The surface that this nanobody covered on phosphoribosyl-ATP pyrophosphatase from Bacillota was mostly helical. It took in a cluster of acidic side chains, a run of lysines, a hydrophobic patch and a short loop beside two tyrosines.

Target sequence: MDDTLKKLYQVVISRKEQPQEGSYTCYLFEKGLDKILKKVGEECAETIIAAKNGVQADTVGEISDLIYHLTVMMVQQGIPLEAVMEELEHRSQKIGNLKQFHVSDHNT

Starting nanobody: QVQLQESGGGLVQAGGSLRLSCAVSGIRVSKALMYWYRQAPGKQRELVAIIKDEDEREYADSAKGRFTISRDNTKNTVYLQMDNLKPEDTAVYYCNAPHRLFDYWGQGTQVTVSS

Folding the sequences together gives this model.
């Protein structure tokens, strides 16, 4: 699973560094940041619509399209995938360190 | 699964008209770049028309003024209306969608223009 996001990011990087005629990813980079951001917003709205319609396969498709366009945005902005993953990992470690749920001597 | 299937080709007299259809599944044509290409015998495949995700249209010089690309979002279908056909338009016509990381092609439909 983690490898899939890394592979996606690597492919998107390669499309920016070595443009290919007819590539949709290259088209997005040619159009620039405003186009990429518009696509992110559209896919977010489509994800909401798909979720409310209740067909899980459609929702999976829209989530996948949103993740793809977010990945294009990260590459366009120079945001490393590792920076996002490190932030999520940091938050997850704080969740796992909730030892404060132990019963204290004063409350028993 | 993404699939593109062309139809509407055939034999037509010079000066005549044809409408090609590309039925699409697995991609919403309203949100995609959609292309028509053609390949004549012994020649390289060449671009004919583009319809972009915001309805901008572009045409090769050989097609301008005679061909019209369009789409029907309800049927998820892209069309190429070809008017005033000439023998030089004889080719296999391909529908193409560069979608995300992948490049999808139909199998093509033969158009033959007799003089």
């Amino acid at each position: 699973m983690d490898d899939t996001l890394k592979k996606l990011y690597q492919v998107v990087i390669s499309r920016k560094e070595q443009p290919q005629e007819g590539s949709y990813t290259c088209y997005l980079f040619e159009k620039g940041l405003d186009k990429i951001l518009k696509k992110v917003g559209e896919e977010c709205a489509e994800t909401i619509i798909a979720a409310k319609n209740g067909v899980q396969a459609d929702t999976v498709g829209e989530i996948s399209d949103l993740i793809y366009h977010l990945t294009v945005m990260m590459v366009q902005q120079g945001i490393p995938l590792e920076a996002v993953m490190e932030e999520l990992e940091h938050r997850s470690q704080k969740i796992g360190n909730l030892k404060q749920f132990h019963v204290s001597d004063h409350n028993t | 699964q993404v699939q593109l299937q062309e139809s509407g080709g055939g034999l037509v007299q010079a000066g005549g008209s044809l409408r090609l259809s590309c039925a699409v599944s697995g991609i919403r044509v309203s949100k995609a770049l959609m292309y028509w290409y053609r390949q004549a015998p012994g020649k390289q495949r060449e671009l004919v028309a583009i319809i972009k995700d915001e309805d901008e249209r572009e045409y090769a010089d050989s097609a301008k003024g005679r061909f019209t690309i369009s789409r029907d979002n309800t049927k998820n279908t892209v069309y190429l209306q070809m008017d005033n056909l000439k023998p030089e338009d004889t080719a296999v016509y391909y529908c193409n969608a560069p979608h995300r990381l992948f490049d999808y092609w139909g199998q093509g439909t033969q158009v033959t223009v007799s003089s």

Residues are numbered sequentially along each chain, not by an antibody scheme. All the structures and outcomes here were computed, and none was tested at the bench. Each mutant was made from the best design so far, called the reference, and compared with it.

## Charges at 33, 35 and 98

The first mutant had glutamate in place of the binder's Leu33, aspartate in place of Tyr35 and lysine in place of Pro98. Leu33 had rested on target Tyr24 and Tyr27, Tyr35 had grazed target Gly22, and Pro98 had lain against target Gly22 and Ser23. Estimated affinity was far lower than that of the reference. No reliable pose emerged, but this uncharged patch may have offered too little compensation for desolvating new charges.

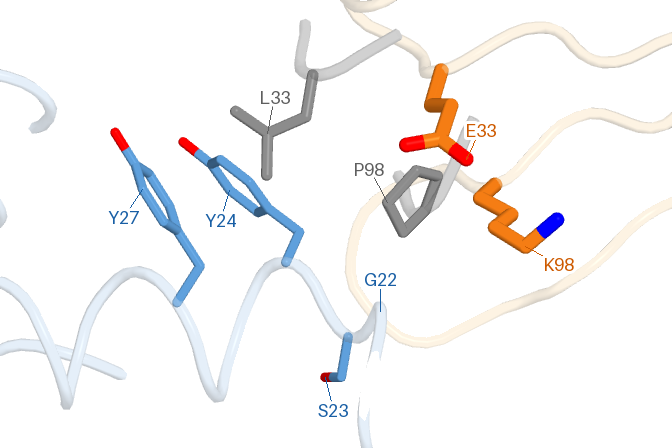
Lysine in place of Pro98 and glutamate in place of Leu33 near target Gly22, Ser23, Tyr24 and Tyr27, with old side chains gray, new ones orange and target residues blue. These views use one predicted model apiece and draw its polar contacts as dashes; the discussion ignores those that don't recur across predictions.

## Glycine at 53

Glycine went in place of Asp53, a CDR2 residue that hydrogen-bonded to target Tyr27 and formed a salt bridge with target Lys35. Predicted affinity went down. The complex could not be modelled confidently, though glycine has no side chain to supply either interaction.

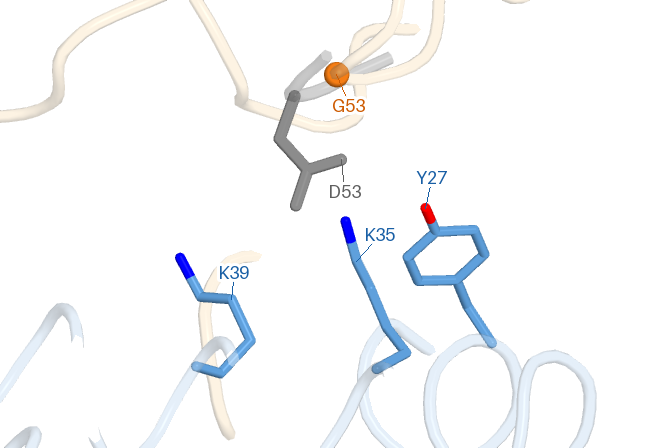
Glycine in place of Asp53, near target Tyr27, Lys35 and Lys39.

## Phenylalanines at 33 and 100

Phenylalanine went in place of both Leu33, on the target's tyrosine pair, and Arg100 in CDR3. The arginine had paired with target Glu43 and Asp65, hydrogen-bonded to Tyr24 and Thr25, and leaned on Tyr24, Tyr68 and His69. Together the edits weakened predicted binding. With no trustworthy pose, a poor fit of the rigid rings was only a guess.

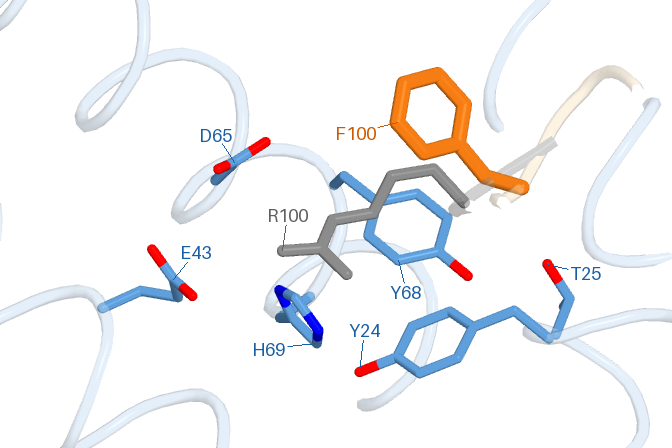
Phenylalanine in place of Arg100, overlaid on the earlier pose near target Tyr24, Glu43, Asp65 and Tyr68.

## Lysine at 28

Arg28 in CDR1 formed salt bridges with target Glu46 and Glu62. With lysine in its place, computed affinity stayed about where it was, and the edit was not kept. Lysine reached only Glu46, suggesting that the bridge to Glu62 added little.

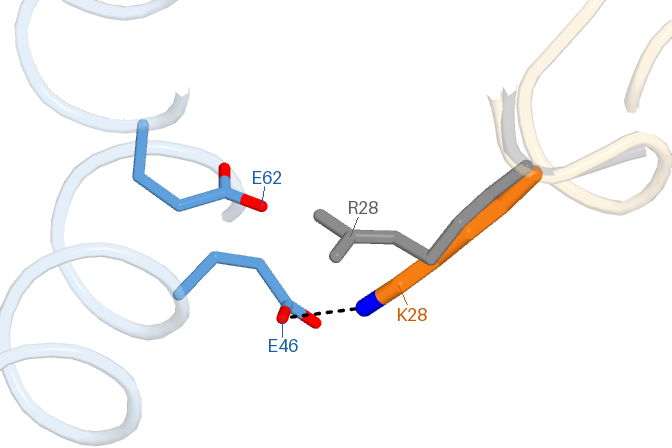
Lysine in place of Arg28, near target Glu46 and Glu62.

## Serine at 100

Serine in place of Arg100 removed the long side chain that reached target Glu43 and Asp65. This form was predicted to perform on a par with the reference, which stood. Serine kept the backbone hydrogen bond to target Thr25 and still touched Tyr68. The arginine's salt bridges were apparently dispensable, perhaps barely repaying the cost of burying its charge.

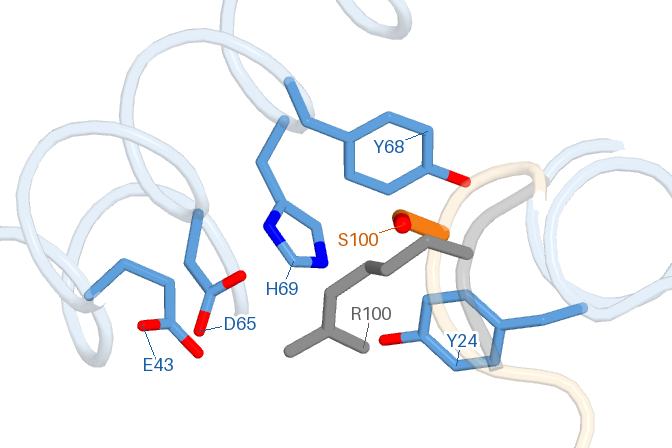
Serine in place of Arg100, near target Glu43, Asp65 and Tyr68.

## Branched residues at 33 and 100

Valine went in place of Leu33, on the target tyrosines, and isoleucine in place of Arg100, beside the target acids. These edits produced a large loss in modelled binding and left no dependable pose. Since serine had been tolerated at 100, the shortened residue 33 was a suspect, though β-branching at 100 could also have hurt.

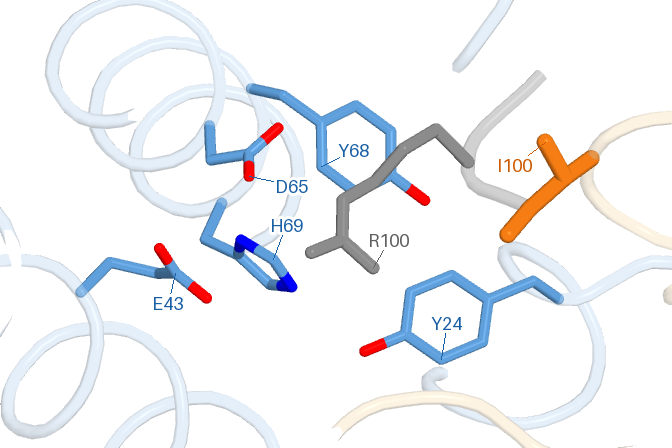
Isoleucine in place of Arg100, overlaid on the earlier pose near target Tyr24, Asp65 and Tyr68.

## Edits at 30, 100 and 102

This mutant had tyrosine in place of Ser30, glutamine in place of Arg100 and asparagine in place of Phe102. Of the old residues, only the arginine had steadily touched the target. Affinity was estimated to be higher, and this became the reference. Tyr30 hydrogen-bonded to target Glu46, while Gln100 hydrogen-bonded to target Asp65 and kept the Thr25 and Tyr68 contacts. Asn102 found no regular partner. Either new hydrogen bond may have helped, but the edits were not tried separately.

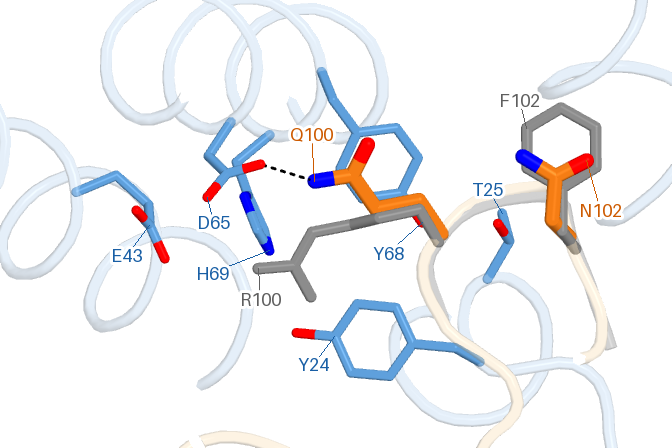
Glutamine in place of Arg100 and asparagine in place of Phe102, with target Thr25, Asp65 and Tyr68.

## Edits at 28, 53 and 101

Tyrosine went in place of Arg28, serine in place of Asp53 and valine in place of Leu101. On the target, Arg28 had engaged Glu62, Asp53 had held Tyr27 and Lys35, and Leu101 had nestled among Leu8, Val11 and Tyr68. Predicted affinity dropped. Tyr28 made no lasting contact, Ser53 offered target Lys35 just a hydrogen bond, and Val101 reached only Val11 of the hydrophobic patch. Both lost charge pairing and looser packing could have contributed.

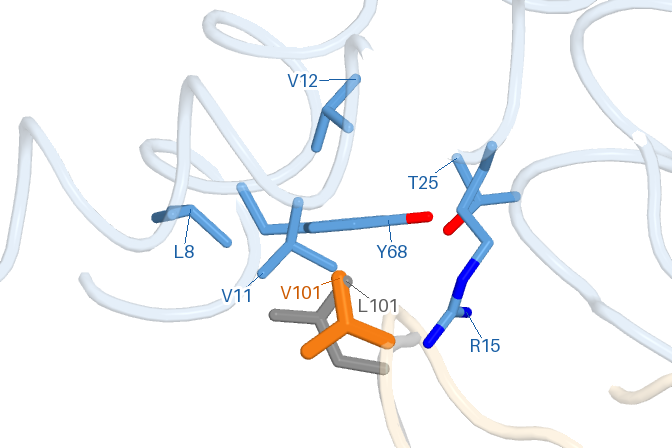
Valine in place of Leu101, near target Leu8, Val11 and Tyr68.

## Lysine at 53

Lysine in place of Asp53 reversed the charge that paired with target Lys35. The edit greatly weakened predicted binding. No convincing pose remained, and repulsion from the target's lysines was the likely cause. Like the glycine mutant, this argued for an acid here.

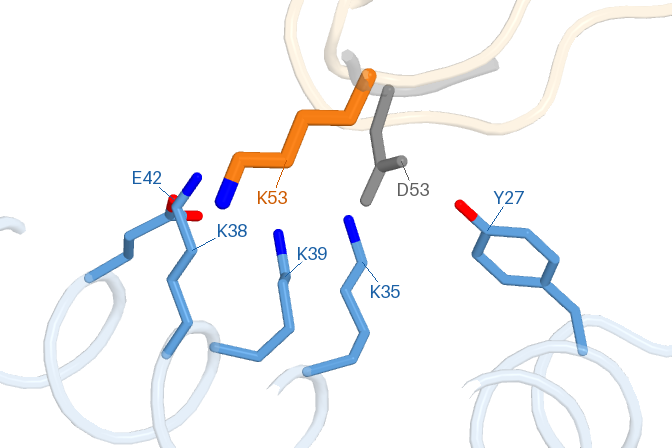
Lysine in place of Asp53, overlaid on the earlier pose near target Tyr27, Lys35, Lys38 and Lys39.

## Edits at 30, 33 and 56

Arginine went in place of Tyr30, and aspartate in place of both Leu33 and Glu56. Tyr30 had bonded to target Glu46, Leu33 had covered the tyrosine pair, and Glu56 had brushed the target's Lys31. With these edits, computed affinity fell steeply. The binder could not be placed reliably, but a carboxylate against aromatic rings seemed the likeliest problem.

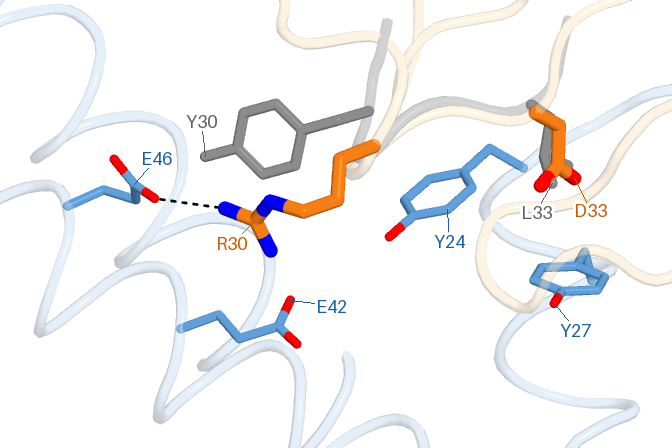
Aspartate in place of Leu33 and arginine in place of Tyr30, near target Tyr24, Tyr27 and Glu46.

## Aspartate at 98

Aspartate went in place of Pro98, which sat against target Gly22. This form was predicted to perform far better than the reference, and replaced it. Asp98 lay against target Gly22 and Ser23 and hydrogen-bonded to the backbone of Tyr24. The binder's Tyr35 also settled onto Gly22 and bonded to its backbone. The gain may have come from these bonds, or from freeing CDR3 of proline's rigid ring.

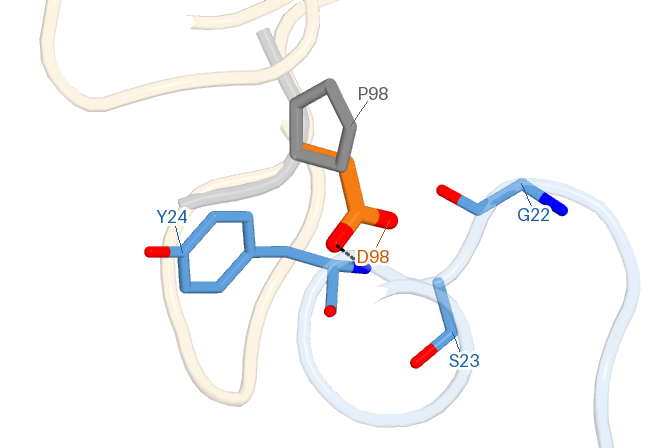
Aspartate in place of Pro98, near target Gly22, Ser23 and Tyr24.

## Edits at 99, 100 and 101

Next came asparagine in place of His99, leucine in place of Gln100 and isoleucine in place of Leu101. His99 had skimmed target Asp65, Gln100 had bonded to Asp65 and Thr25, and Leu101 had filled the hydrophobic patch, its backbone bonded to target Arg15. The edits produced a large loss in predicted binding. Those hydrogen bonds all vanished, and Ile101 missed target Tyr68, suggesting that the loop no longer seated closely.

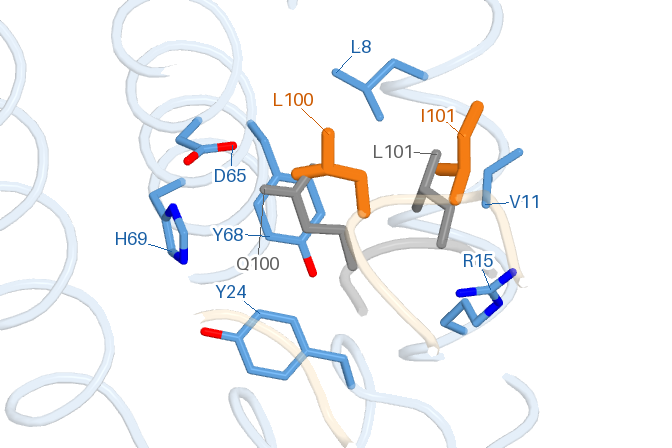
Leucine in place of Gln100 and isoleucine in place of Leu101, near target Arg15, Asp65 and Tyr68.

## Aspartate at 54

Aspartate went in place of Glu54, which paired with target Lys35 and Lys38 but lay near the like-charged Glu42. Estimated affinity was close to that of the reference, which was retained. The shorter acid lost both salt bridges, and the binder's Tyr35 let go of target Gly22. Reduced repulsion from Glu42 may have offset these losses.

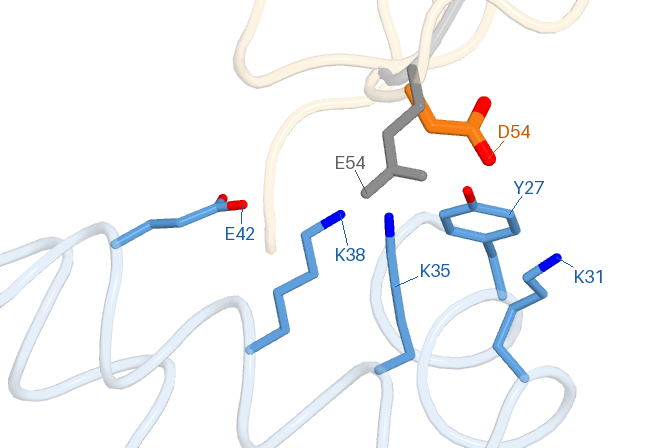
Aspartate in place of Glu54, near target Lys35, Lys38 and Glu42.

## Edits at 33, 35 and 100

Tyrosine went in place of Leu33, phenylalanine in place of Tyr35 and asparagine in place of Gln100. Their main target partners had been the tyrosine pair, Gly22 and Asp65, respectively. Predicted affinity went down sharply, and no credible pose was found. Crowding at 33, the missing hydroxyl at 35 and the shorter reach at 100 were all plausible causes.

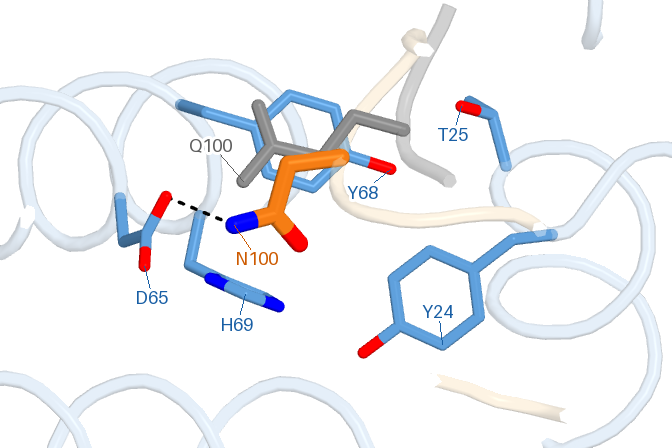
Asparagine in place of Gln100, near target Thr25, Asp65 and Tyr68.

## Edits at 31 and 35

Arginine went in place of the binder's Lys31, and isoleucine in place of Tyr35. The lysine had bridged target Glu43, Glu46, Glu62 and Asp65, and the tyrosine had bonded to target Gly22. These CDR1 edits weakened modelled binding. Arg31 lost Glu43, and Ile35 touched Gly22 without a hydrogen bond. New packing by the binder's Leu33 and Leu47 apparently did not compensate.

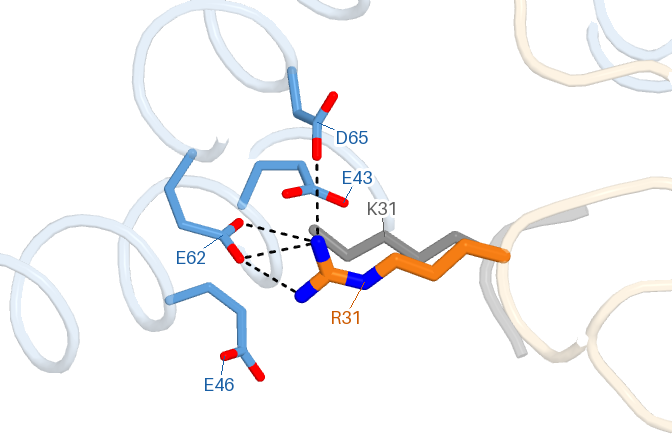
Arginine in place of Lys31, near target Glu43, Glu46, Glu62 and Asp65.

## Edits at 31, 98 and 101

This mutant had alanine in place of Lys31, threonine in place of Asp98 and tyrosine in place of Leu101. The old residues had met the target's acidic cluster, short loop and hydrophobic patch, respectively. Computed affinity fell a long way. Ala31 lost every salt bridge, whereas Thr98 bonded to the backbone of target Gly22 and Tyr101 kept leucine's partners. The missing positive charge was therefore the likeliest cause.

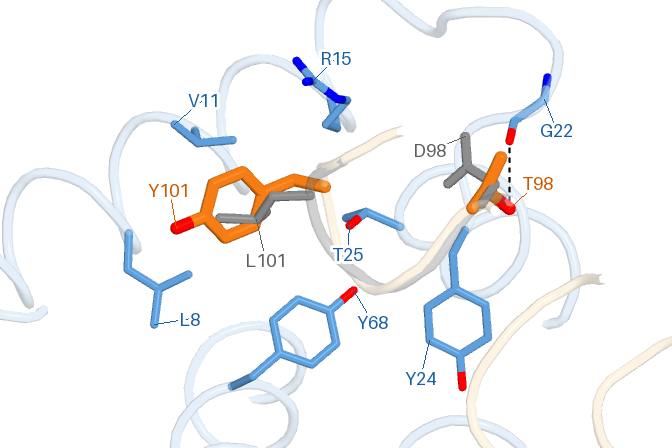
Tyrosine in place of Leu101 and threonine in place of Asp98, near target Leu8, Val11, Gly22 and Tyr68.

## Edits at 54 and 98

Aspartate in place of Glu54 returned, now with alanine in place of Asp98. Glu54 had paired with target Lys35 and Lys38, and Asp98 had bonded to the backbone of target Tyr24. This form was predicted to perform better than the reference, and both edits were kept. The new residues only grazed the target, and the binder's Glu56 lost a salt bridge to target Lys31, so the contacts did not explain the gain. Asp54 alone had changed little, which pointed to alanine or the combination. Perhaps losing proline had mattered more at 98 than gaining a hydrogen bond.

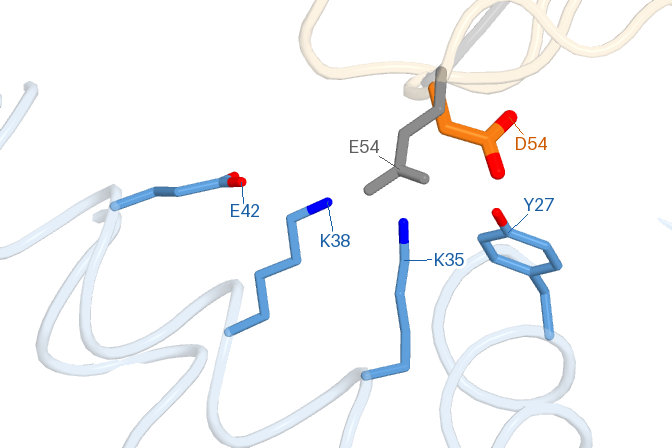
Aspartate in place of Glu54, near target Tyr27, Lys35, Lys38 and Glu42.

## What the predictions favored

That last mutant was the best overall, with a confidently modelled interface and far better predicted binding than the start. It carried Tyr30, Asp54, Ala98, Gln100 and Asn102.

Final nanobody: QVQLQESGGGLVQAGGSLRLSCAVSGIRVYKALMYWYRQAPGKQRELVAIIKDDDEREYADSAKGRFTISRDNTKNTVYLQMDNLKPEDTAVYYCNAAHQLNDYWGQGTQVTVSS

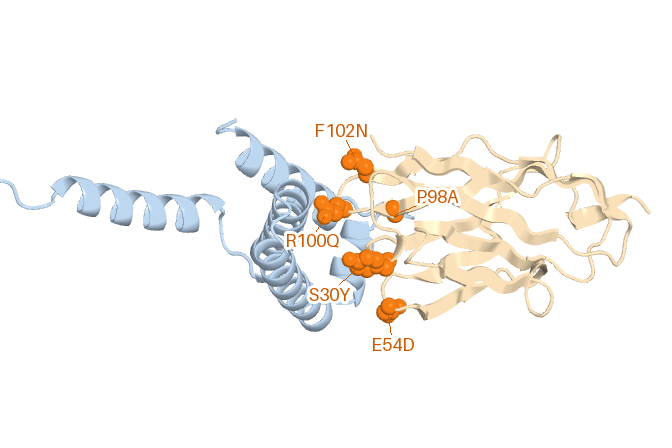
The final complex, with the target pale blue, the binder pale orange and side chains that differ from the start as orange spheres.

The predictions favored a binder with lysine at 31 facing the target's acidic cluster and aspartate at 53 beside target Tyr27 and Lys35. They also favored leucine at 33 on the tyrosine pair and leucine at 101 in the hydrophobic patch, though 31, 33 and 101 were only ever edited in combination. Position 100 needed no charge, and a polar residue such as glutamine suited it. At 98, aspartate or alanine was preferred to proline.

The clearest thing to avoid was removing or reversing the charge at 53. Mutants with charged, aromatic or β-branched residues at 33, hydrophobic residues at 100, β-branched residues at 101 or any tested replacement for Tyr35 were also predicted to bind less well, always alongside other edits.